Mutating a nanobody against Mth938-like domain-containing protein

Target, Mth938-like domain-containing protein: MRIESYEFGRIVIDGREYRNDVIIFEDHVKGDWWRREGHRLQIEDLDEIVEKKPELLIVGTGYSGLMVVPKNVEDYLNSLGIELKAMDTRKAVDLYNKVSGEKRVIAALHLTC

Starting nanobody, numbered sequentially along the chain: QVQLQESGGGLVQPGGSLRLSCAASGFTFNVAMMSWVRQAPGEGREWVSYISIIPPETYYADSVKGRFTIARDNVKNTLYLLMDSLKSDDTAVYYCAREEYIRYGDTRRSSRMVWGQGTQVTVSS

Here is the predicted structure of the unmutated complex.
């Protein structure tokens, strides 16, 4: 998977446009990632990701970086052997494209604020 | 039927001021998180400002901090953007956008965006 472009509220991945939050799995994109709370990531939001057991989860915290990733979420992922890197979505896109061919990576990206 | 209608754009000299309005209908405005987004000719859409619900927290792109103010009137169901110290780089179509909202009787958030038609702001040098 390769992210071709990202702007506020719009991402293009492998030639396809998405206008809602996305999860980039190794073999497909989920184009309608819903969270229990829009500004706060919760363990309950991660079930599908955790099932895949990636080496690295990249979380894009939004265009402006406003989504909170609480410590209990980080601790939960670490307890399962999943490394977490959370940053604003513009930076998350750059990191994903840099490392996705080297590691088993999933990206969960919030596209707006 | 959800609708957003922007107004208040126009031609202004550098250093001037404008107030944009966005009239909202067809949804519960006071539980919706709102943004202003702009698009300059030949450019992609650029986020400008965001306002949450209660208590309202406001956020601004670095390019507009200190010059623009986002505000909401939950009685009139209207979003505002007060623009001061305008520059030629601010020339764009400005869109009102509904981002996330809390559905009544449900704690889950909806993230389906709705956009207005836009209003043109032109800052002539």
């Amino acid at each position: 998977m390769r992210i071709e472009s990202y702007e506020f509220g719009r991402i293009v991945i492998d030639g396809r446009e998405y206008r809602n939050d996305v999860i980039i799995f190794e073999d497909h994109v989920k184009g309608d990632w819903w969270r229990r709370e829009g500004h706060r990531l919760q363990i309950e939001d991660l079930d599908e990701i955790v099932e895949k057991k990636p080496e690295l989860l990249i979380v894009g915290t939004g265009y402006s970086g406003l989504m909170v990733v609480p410590k209990n979420v980080e601790d939960y992922l670490n307890s399962l052997g999943i490394e977490l890197k959370a940053m604003d979505t513009r930076k998350a896109v750059d990191l994903y494209n840099k490392v996705s061919g080297e590691k088993r990576v999933i990206a969960a990206l919030h596209l707006t604020c | 039927q959800v609708q957003l209608q922007e107004s208040g754009g126009g031609l202004v000299q550098p250093g001037g001021s404008l107030r944009l309005s966005c009239a909202a209908s067809g949804f519960t405005f006071n539980v919706a998180m709102m943004s202003w987004v702009r698009q300059a000719p030949g450019e992609g859409r650029e986020w400008v400002s965001y306002i949450s619900i209660i208590p309202p927290e406001t956020y601004y792109a670095d390019s507009v901090k200190g010059r623009f103010t986002i505000a909401r009137d939950n009685v009139k169901n209207t979003l505002y953007l007060l623009m001061d110290s305008l520059k030629s780089d601010d020339t764009a179509v400005y869109y009102c956008a509904r981002e996330e909202y809390i559905r009544y009787g449900d704690t889950r958030r909806s993230s389906r965006m709705v956009w207005g038609q836009g209003t043109q702001v032109t800052v002539s040098s």

All structures and binding effects here were predicted from computer-modelled interfaces, and none was measured.

1. S110Y, in the binder's CDR3, was computed to be strongly unfavorable relative to the starting design, which remained the parent. Ser110 had made no steady contact with the target, and the tyrosine variant could not be placed with confidence, so the contacts did not explain the loss.

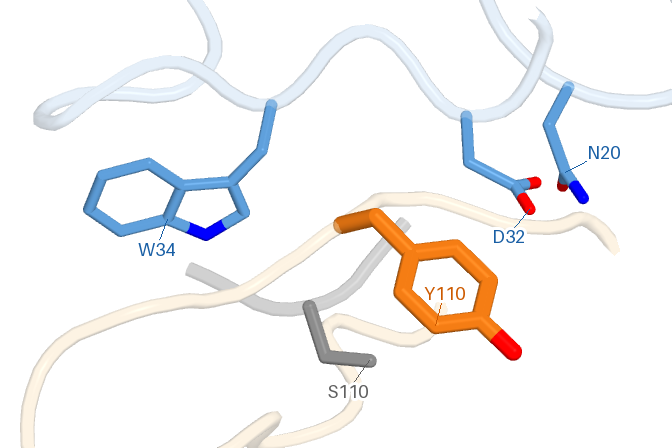
S110Y near target Asn20, Asp32 and Trp34, with the old side chain gray, the new one orange and target residues blue. Dashes in these pictures mark polar contacts in a single prediction; a bond that most other predictions lack is treated as absent in the text.

2. Predicted binding was weaker with Y104R, also in CDR3. The mutation traded an aromatic ring that had no stable target partner for a flexible, positively charged side chain. No reliable binding mode emerged, and the cause stayed unclear.

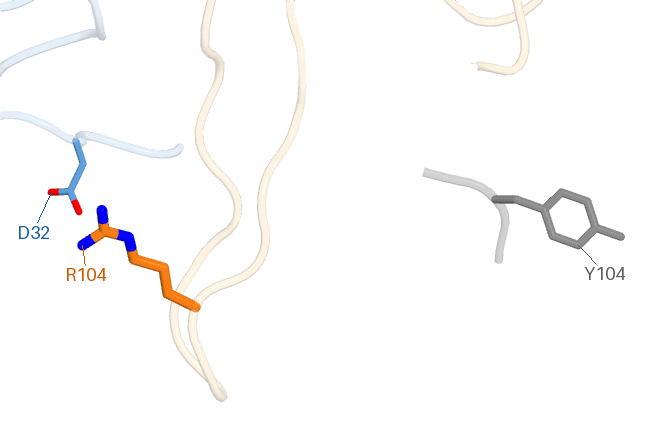
Y104R laid onto the parent's pose, with target Asp32.

3. S110G made predicted binding much weaker. There was no persistent serine contact to lose, and the variant's position on the target was uncertain. Glycine allows the backbone more freedom, so a change in loop shape was possible, though only as a guess.

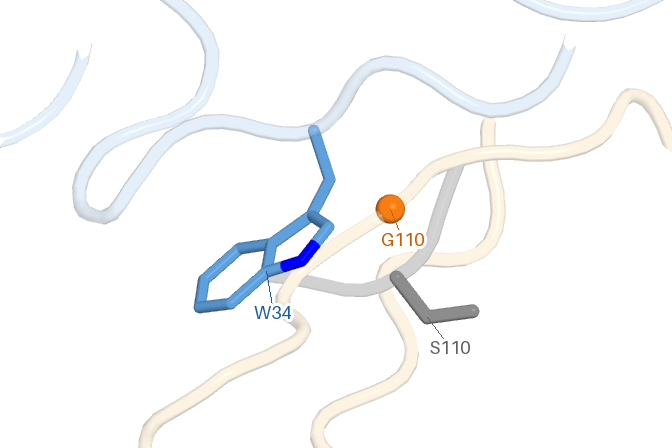
S110G with target Trp34.

4. The CDR3 combination E99L/R109T/S110F was computed to be highly unfavorable. In the parent, Glu99 hydrogen-bonded to target Thr112 and to the backbone of target Cys113, while binder Arg109 lay against target Glu37. A leucine side chain cannot form those hydrogen bonds, which may have contributed, but with three mutations and no dependable model the loss could not be assigned.

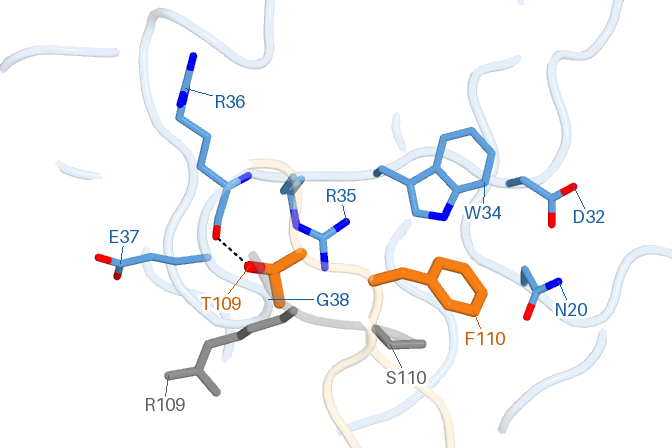
R109T and S110F with target Asn20, Asp32 and Trp34 through Gly38.

5. With R108D/S110I, predicted binding was far weaker. Binder Arg108 had only grazed target Trp34, and Ser110 had no regular partner. The variant reversed a charge and added a branched hydrophobic side chain to CDR3, but it gave no convincing complex from which to judge either change.

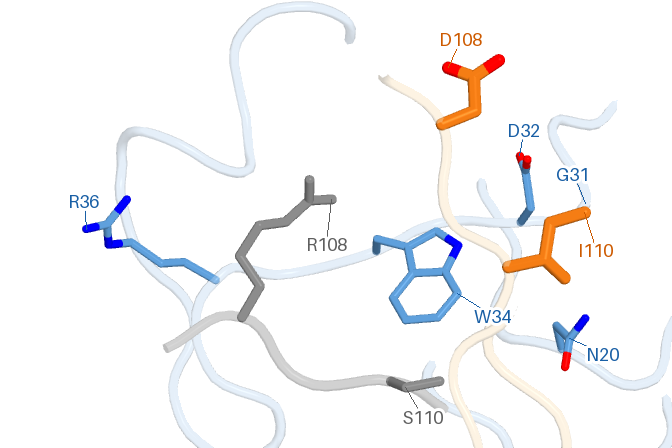
R108D/S110I laid onto the parent's pose, with target Asn20, Gly31, Asp32, Trp34 and Arg36.

6. Y59Q/S110I was computed to be unfavorable. Tyr59, in the binder's CDR2, had rested against target Leu66, and polar glutamine would be a poorer match for that aliphatic surface. This remained an inference, because the variant's placement was unreliable and position 110 changed too.

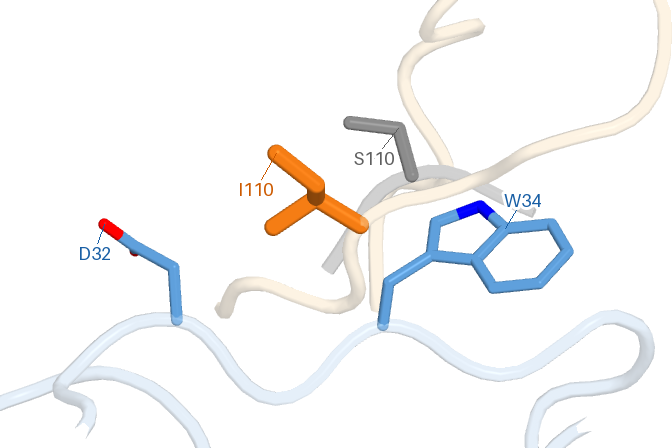
S110I with target Asp32 and Trp34.

7. Y59M alone gave much weaker predicted binding. With the tyrosine gone from beside target Leu66, the binder no longer had a well-defined pose. Since methionine is also hydrophobic, the result suggested that this position needed something more particular to tyrosine, perhaps its flat, rigid ring.

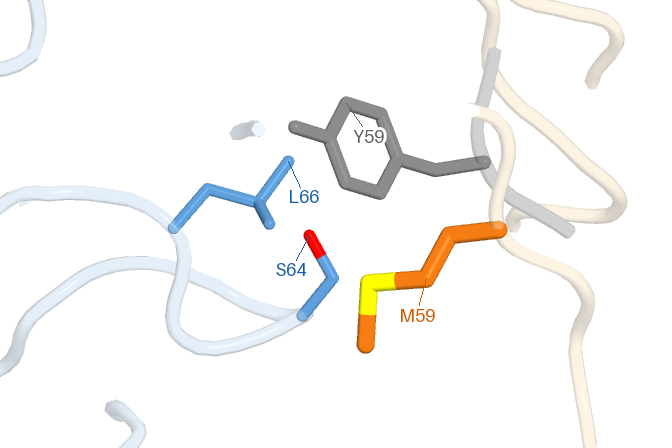
Y59M with target Ser64 and Leu66.

8. Predicted binding weakened with T107R/R109S. In the parent's CDR3, Thr107 brushed target Arg36 and Arg109 leaned on target Glu37. Moving a positive charge away from an acidic neighbor and toward a basic one might have been costly in that arrangement, but the variant's model was too uncertain to confirm it.

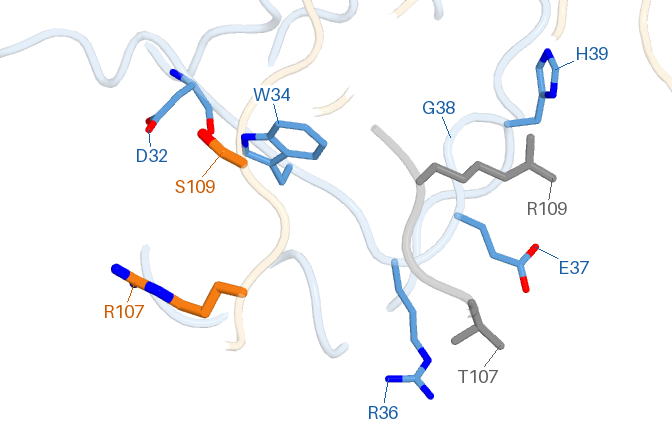
T107R/R109S laid onto the parent's pose, with target Asp32, Trp34 and Arg36 through His39.

9. Y104R/S111G was computed to be favorable, and this variant became the parent. The binder shifted on the target, and Arg104 lay against target Trp34, a pairing that can offer cation–π attraction. Binder Thr107 gained packing against target Trp34 and Arg35, and binder Arg108 formed a main-chain hydrogen bond with the backbone of that same Arg35. Gly111, like the serine before it, only skimmed target Asn20. Because Y104R alone had been unfavorable, the glycine made the difference in this pair, probably by letting CDR3 settle differently. It was not tested without Arg104.

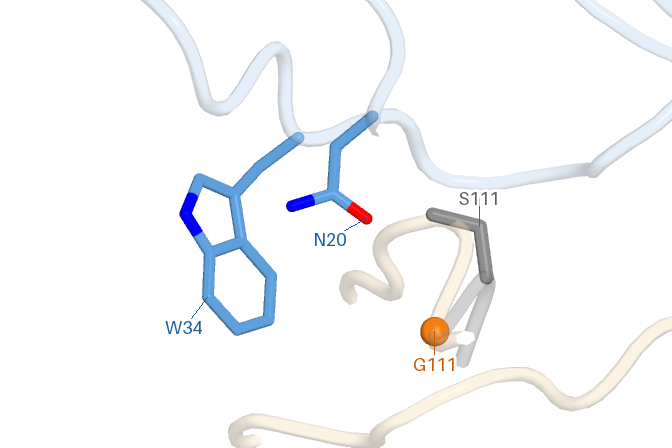
S111G with target Asn20 and Trp34.

10. D106K/R109A/S110T left predicted binding far weaker than the new parent's. In that parent's shifted pose, all three CDR3 residues were engaged: Asp106 formed a salt bridge with target Arg36, Arg109 packed against target Asp32 and Trp34, and Ser110 hydrogen-bonded to target Asp21. The variant could not be positioned reliably. Putting lysine opposite an arginine was a plausible liability, though it was not separated from the other mutations.

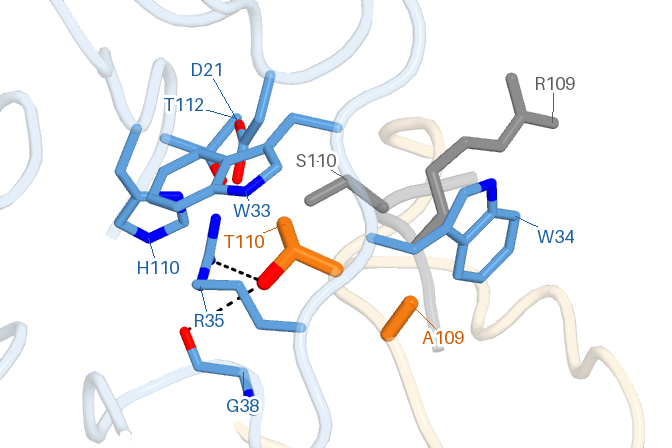
R109A and S110T with target Asp21, Trp33, Trp34, Arg35, Gly38, His110 and Thr112.

11. Y59W/E99S/D106G was computed to be very unfavorable. It altered the binder's packing against target Leu66, its hydrogen bond to target Thr112 and its salt bridge with target Arg36, respectively. No trustworthy complex resulted, and any of these changes could have been responsible.

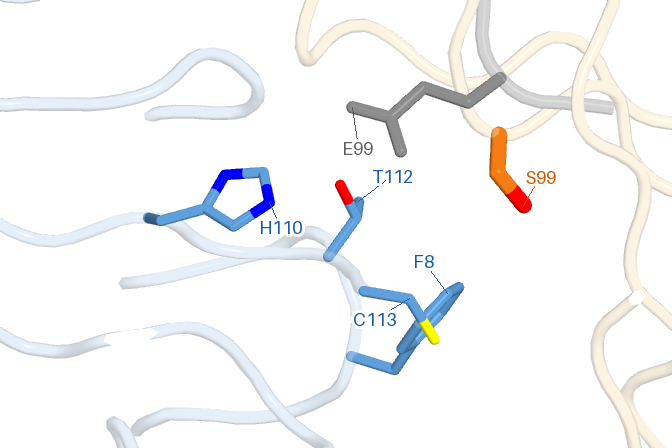
E99S with target Phe8, His110, Thr112 and Cys113.

12. S110Y, now made on the Y104R/S111G parent, strengthened predicted binding and was carried forward. Ser110 had hydrogen-bonded to target Asp21. Tyr110 bonded to that residue backbone to backbone, packed against target Arg35, Glu37 and Gly38, and hydrogen-bonded to the Gly38 backbone. A ring tipped with a hydroxyl seemed well suited to covering this polar loop. Elsewhere, binder Ile102 met target Trp34 and binder Arg109 met target Asn20, although binder Arg108 lost a hydrogen bond to the backbone of target Arg36. The same mutation had been strongly unfavorable in trial 1, so the shifted pose had presumably given the ring somewhere to sit.

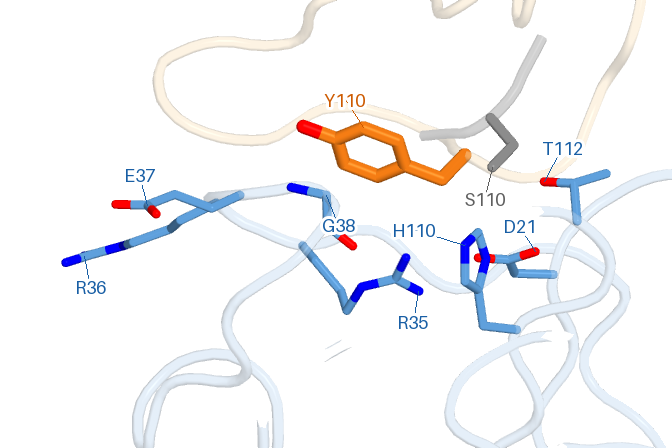
S110Y with target Asp21, Arg35 through Gly38, His110 and Thr112.

13. V31D/T107R left predicted binding essentially unchanged and was not kept. Position 31, in CDR1, made no lasting target contact as either residue. Binder Arg107 retained the threonine's packing against target Trp34 and Arg35, extended to target Arg36 and Glu44, and hydrogen-bonded to the Glu44 backbone. It also brought its positive charge close to that of Arg36, which may have cancelled the benefit of its longer reach.

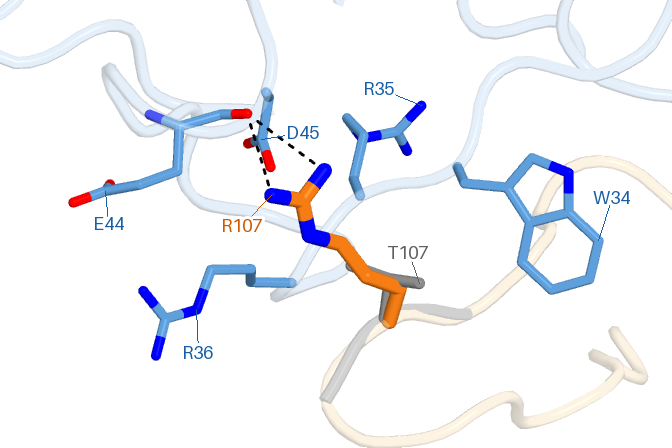
T107R with target Trp34, Arg35, Arg36, Glu44 and Asp45.

14. T107Y/R108Y/R109S was computed to be favorable, and all three mutations passed into the parent. Binder Tyr107 spanned target Trp34, Arg35, Arg36 and Glu44, as arginine had in trial 13, but without the positive charge. Binder Tyr108 preserved the main-chain bond to target Arg35. Binder Ser109 gave up the arginine's contact with target Asn20, stayed against target Asp32 and Trp34, and added a hydrogen bond to Asp32. Nearby, binder Asp106 gained packing and a backbone hydrogen bond with target Arg36, and binder Arg112 came against target Asn20. Removing two arginines near a basic stretch of the target may have helped, but no single mutation could be credited.

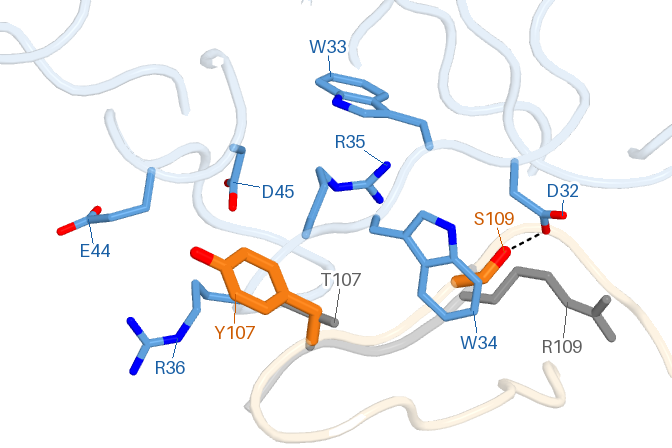
T107Y and R109S with target Asp32 through Arg36, Glu44 and Asp45.

15. Predicted binding was weaker after Y110Q/G111T. Binder Gln110 contacted target Asn20, Asp32 and Trp34, abandoning the tyrosine's hold on target Asp21, Arg35, Glu37 and Gly38. Binder Thr111 made only glancing contacts, as glycine had. Despite some gains, including binder Glu99 with target Cys113, binder Tyr50 lost its packing against target His39, and binder Asp106 lost its packing and backbone bond with target Arg36. Either the missing ring or the more restricted backbone could have unsettled the loop.

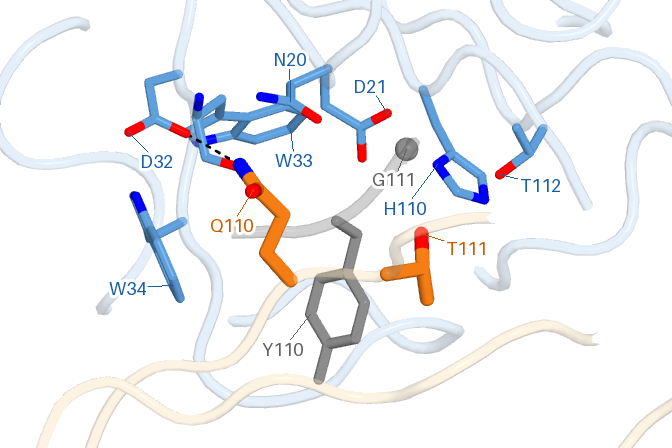
Y110Q/G111T with target Asn20, Asp21, Asp32 through Trp34, His110 and Thr112.

16. Y59M/G111H was computed to be markedly unfavorable. Binder Met59 lost the packing against target Leu66 and scarcely reached target Ser64. Binder His111 settled against target Asn20, and binder Met33 replaced Tyr50 against target His39. In CDR3, Asp106 lost its backbone bond to target Arg36 and Tyr107 parted from target Glu44. Histidine may have crowded the loop, but Y59M had already been damaging by itself in trial 7.

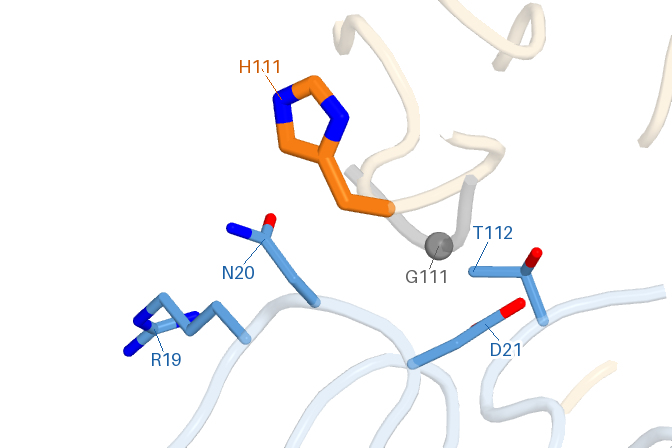
G111H with target Arg19, Asn20, Asp21 and Thr112.

17. Y50M/Y107M was computed to be about neutral, so the parent stayed. In CDR2, Met50 kept the contact with target Cys113 but not those with His39 and Leu66, while binder Met33 picked up target His39. Binder Met107 still covered target Trp34, Arg35 and Arg36, though not Glu44, and binder Asp106 lost its packing and backbone bond with Arg36. The methionines apparently preserved enough packing for these losses to matter little.

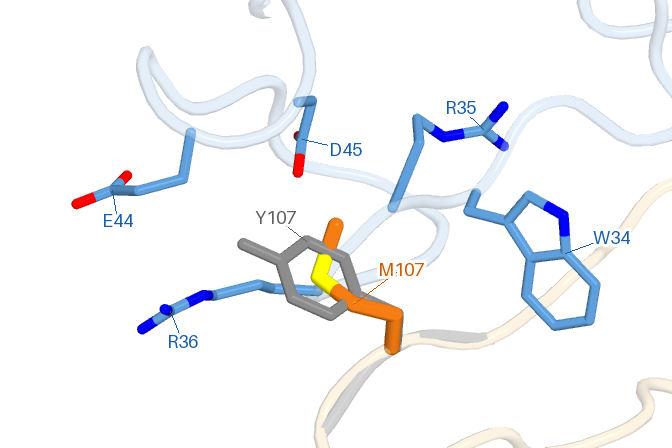
Y107M with target Trp34, Arg35, Arg36, Glu44 and Asp45.

18. Y108W weakened predicted binding. The main-chain bond from binder position 108 to target Arg35 survived, and the changes appeared in its neighbors. Binder Ser109 gained a hydrogen bond to target Asn20, but target Asp32 lost both its packing with Ser109 and its salt bridge with binder Arg112. The backbone bond from binder Asp106 to target Arg36 also went. The larger indole probably acted indirectly, by displacing the loop.

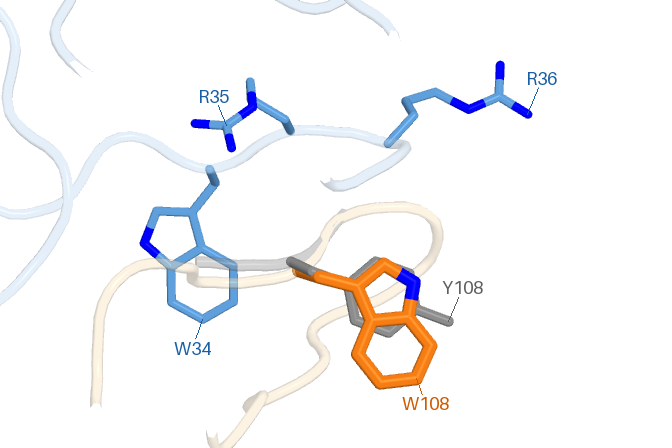
Y108W with target Trp34, Arg35 and Arg36.

19. For D106Q/Y108E, predicted binding was much weaker. Binder Gln106 still packed against and hydrogen-bonded to target Arg36, and binder Glu108 kept the main-chain bond to target Arg35 while adding a bond to the backbone of target Gly38. However, binder Tyr50, Tyr107 and Ser109 lost their packing against target His39, Glu44 and Asp32, respectively. That looser fit, along with removal of the negative charge beside Arg36, may have outweighed the new hydrogen bonding.

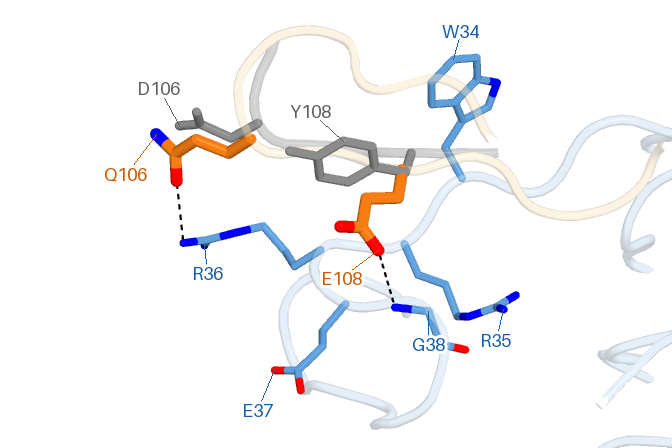
D106Q/Y108E with target Trp34 through Gly38.

The best design overall came from trial 14 and carried Y104R/T107Y/R108Y/R109S/S110Y/S111G. Its predicted binding was far stronger than the starting design's, and its interface was modelled with confidence.

Final nanobody: QVQLQESGGGLVQPGGSLRLSCAASGFTFNVAMMSWVRQAPGEGREWVSYISIIPPETYYADSVKGRFTIARDNVKNTLYLLMDSLKSDDTAVYYCAREEYIRRGDYYSYGRMVWGQGTQVTVSS

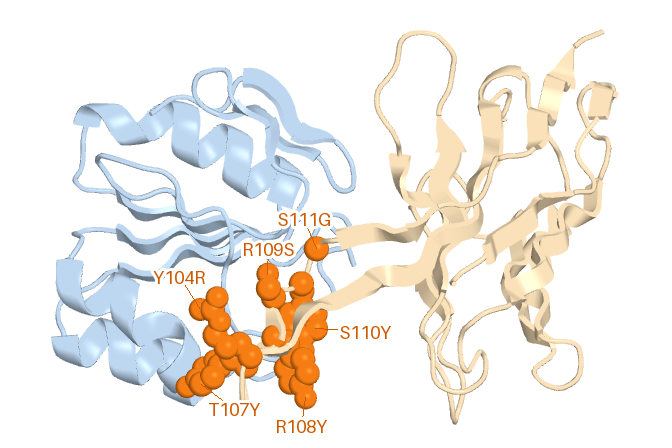
The whole final complex, with the target pale blue, the binder pale orange and the side chains that differ from the start as orange spheres.

The predictions favored a binder that covered two areas of this target. The first was largely hydrophobic. Target Phe8 was met by binder Val37, Trp47, Met113 and Trp115, and neighboring target Glu7 formed a salt bridge with binder Arg45, although none of these binder positions was varied. Binder Tyr59 against target Leu66 was best left as tyrosine, whereas position 50 tolerated methionine in the one combination tried. Binder Glu99 supplied a hydrogen bond to target Thr112, and both multiple mutants that replaced it were strongly unfavorable.

The second area, target Asp32 through Gly38 together with Asn20 and Asp21, was held by CDR3. Here the predictions favored binder Gly111 paired with Arg104, the latter against target Trp34, and tyrosine at binder position 110 helped only once that pair was present. The preferred loop also had aspartate at 106 beside target Arg36, a large uncharged side chain at 107, tyrosine at 108, and a small hydrogen-bonding residue at 109 that joined binder Arg112 at target Asp32. Several of these preferences rested on combined mutations. The changes to avoid were replacing Tyr59, enlarging position 108 to tryptophan and, less certainly, removing the acid at 106 or adding bulk at 111.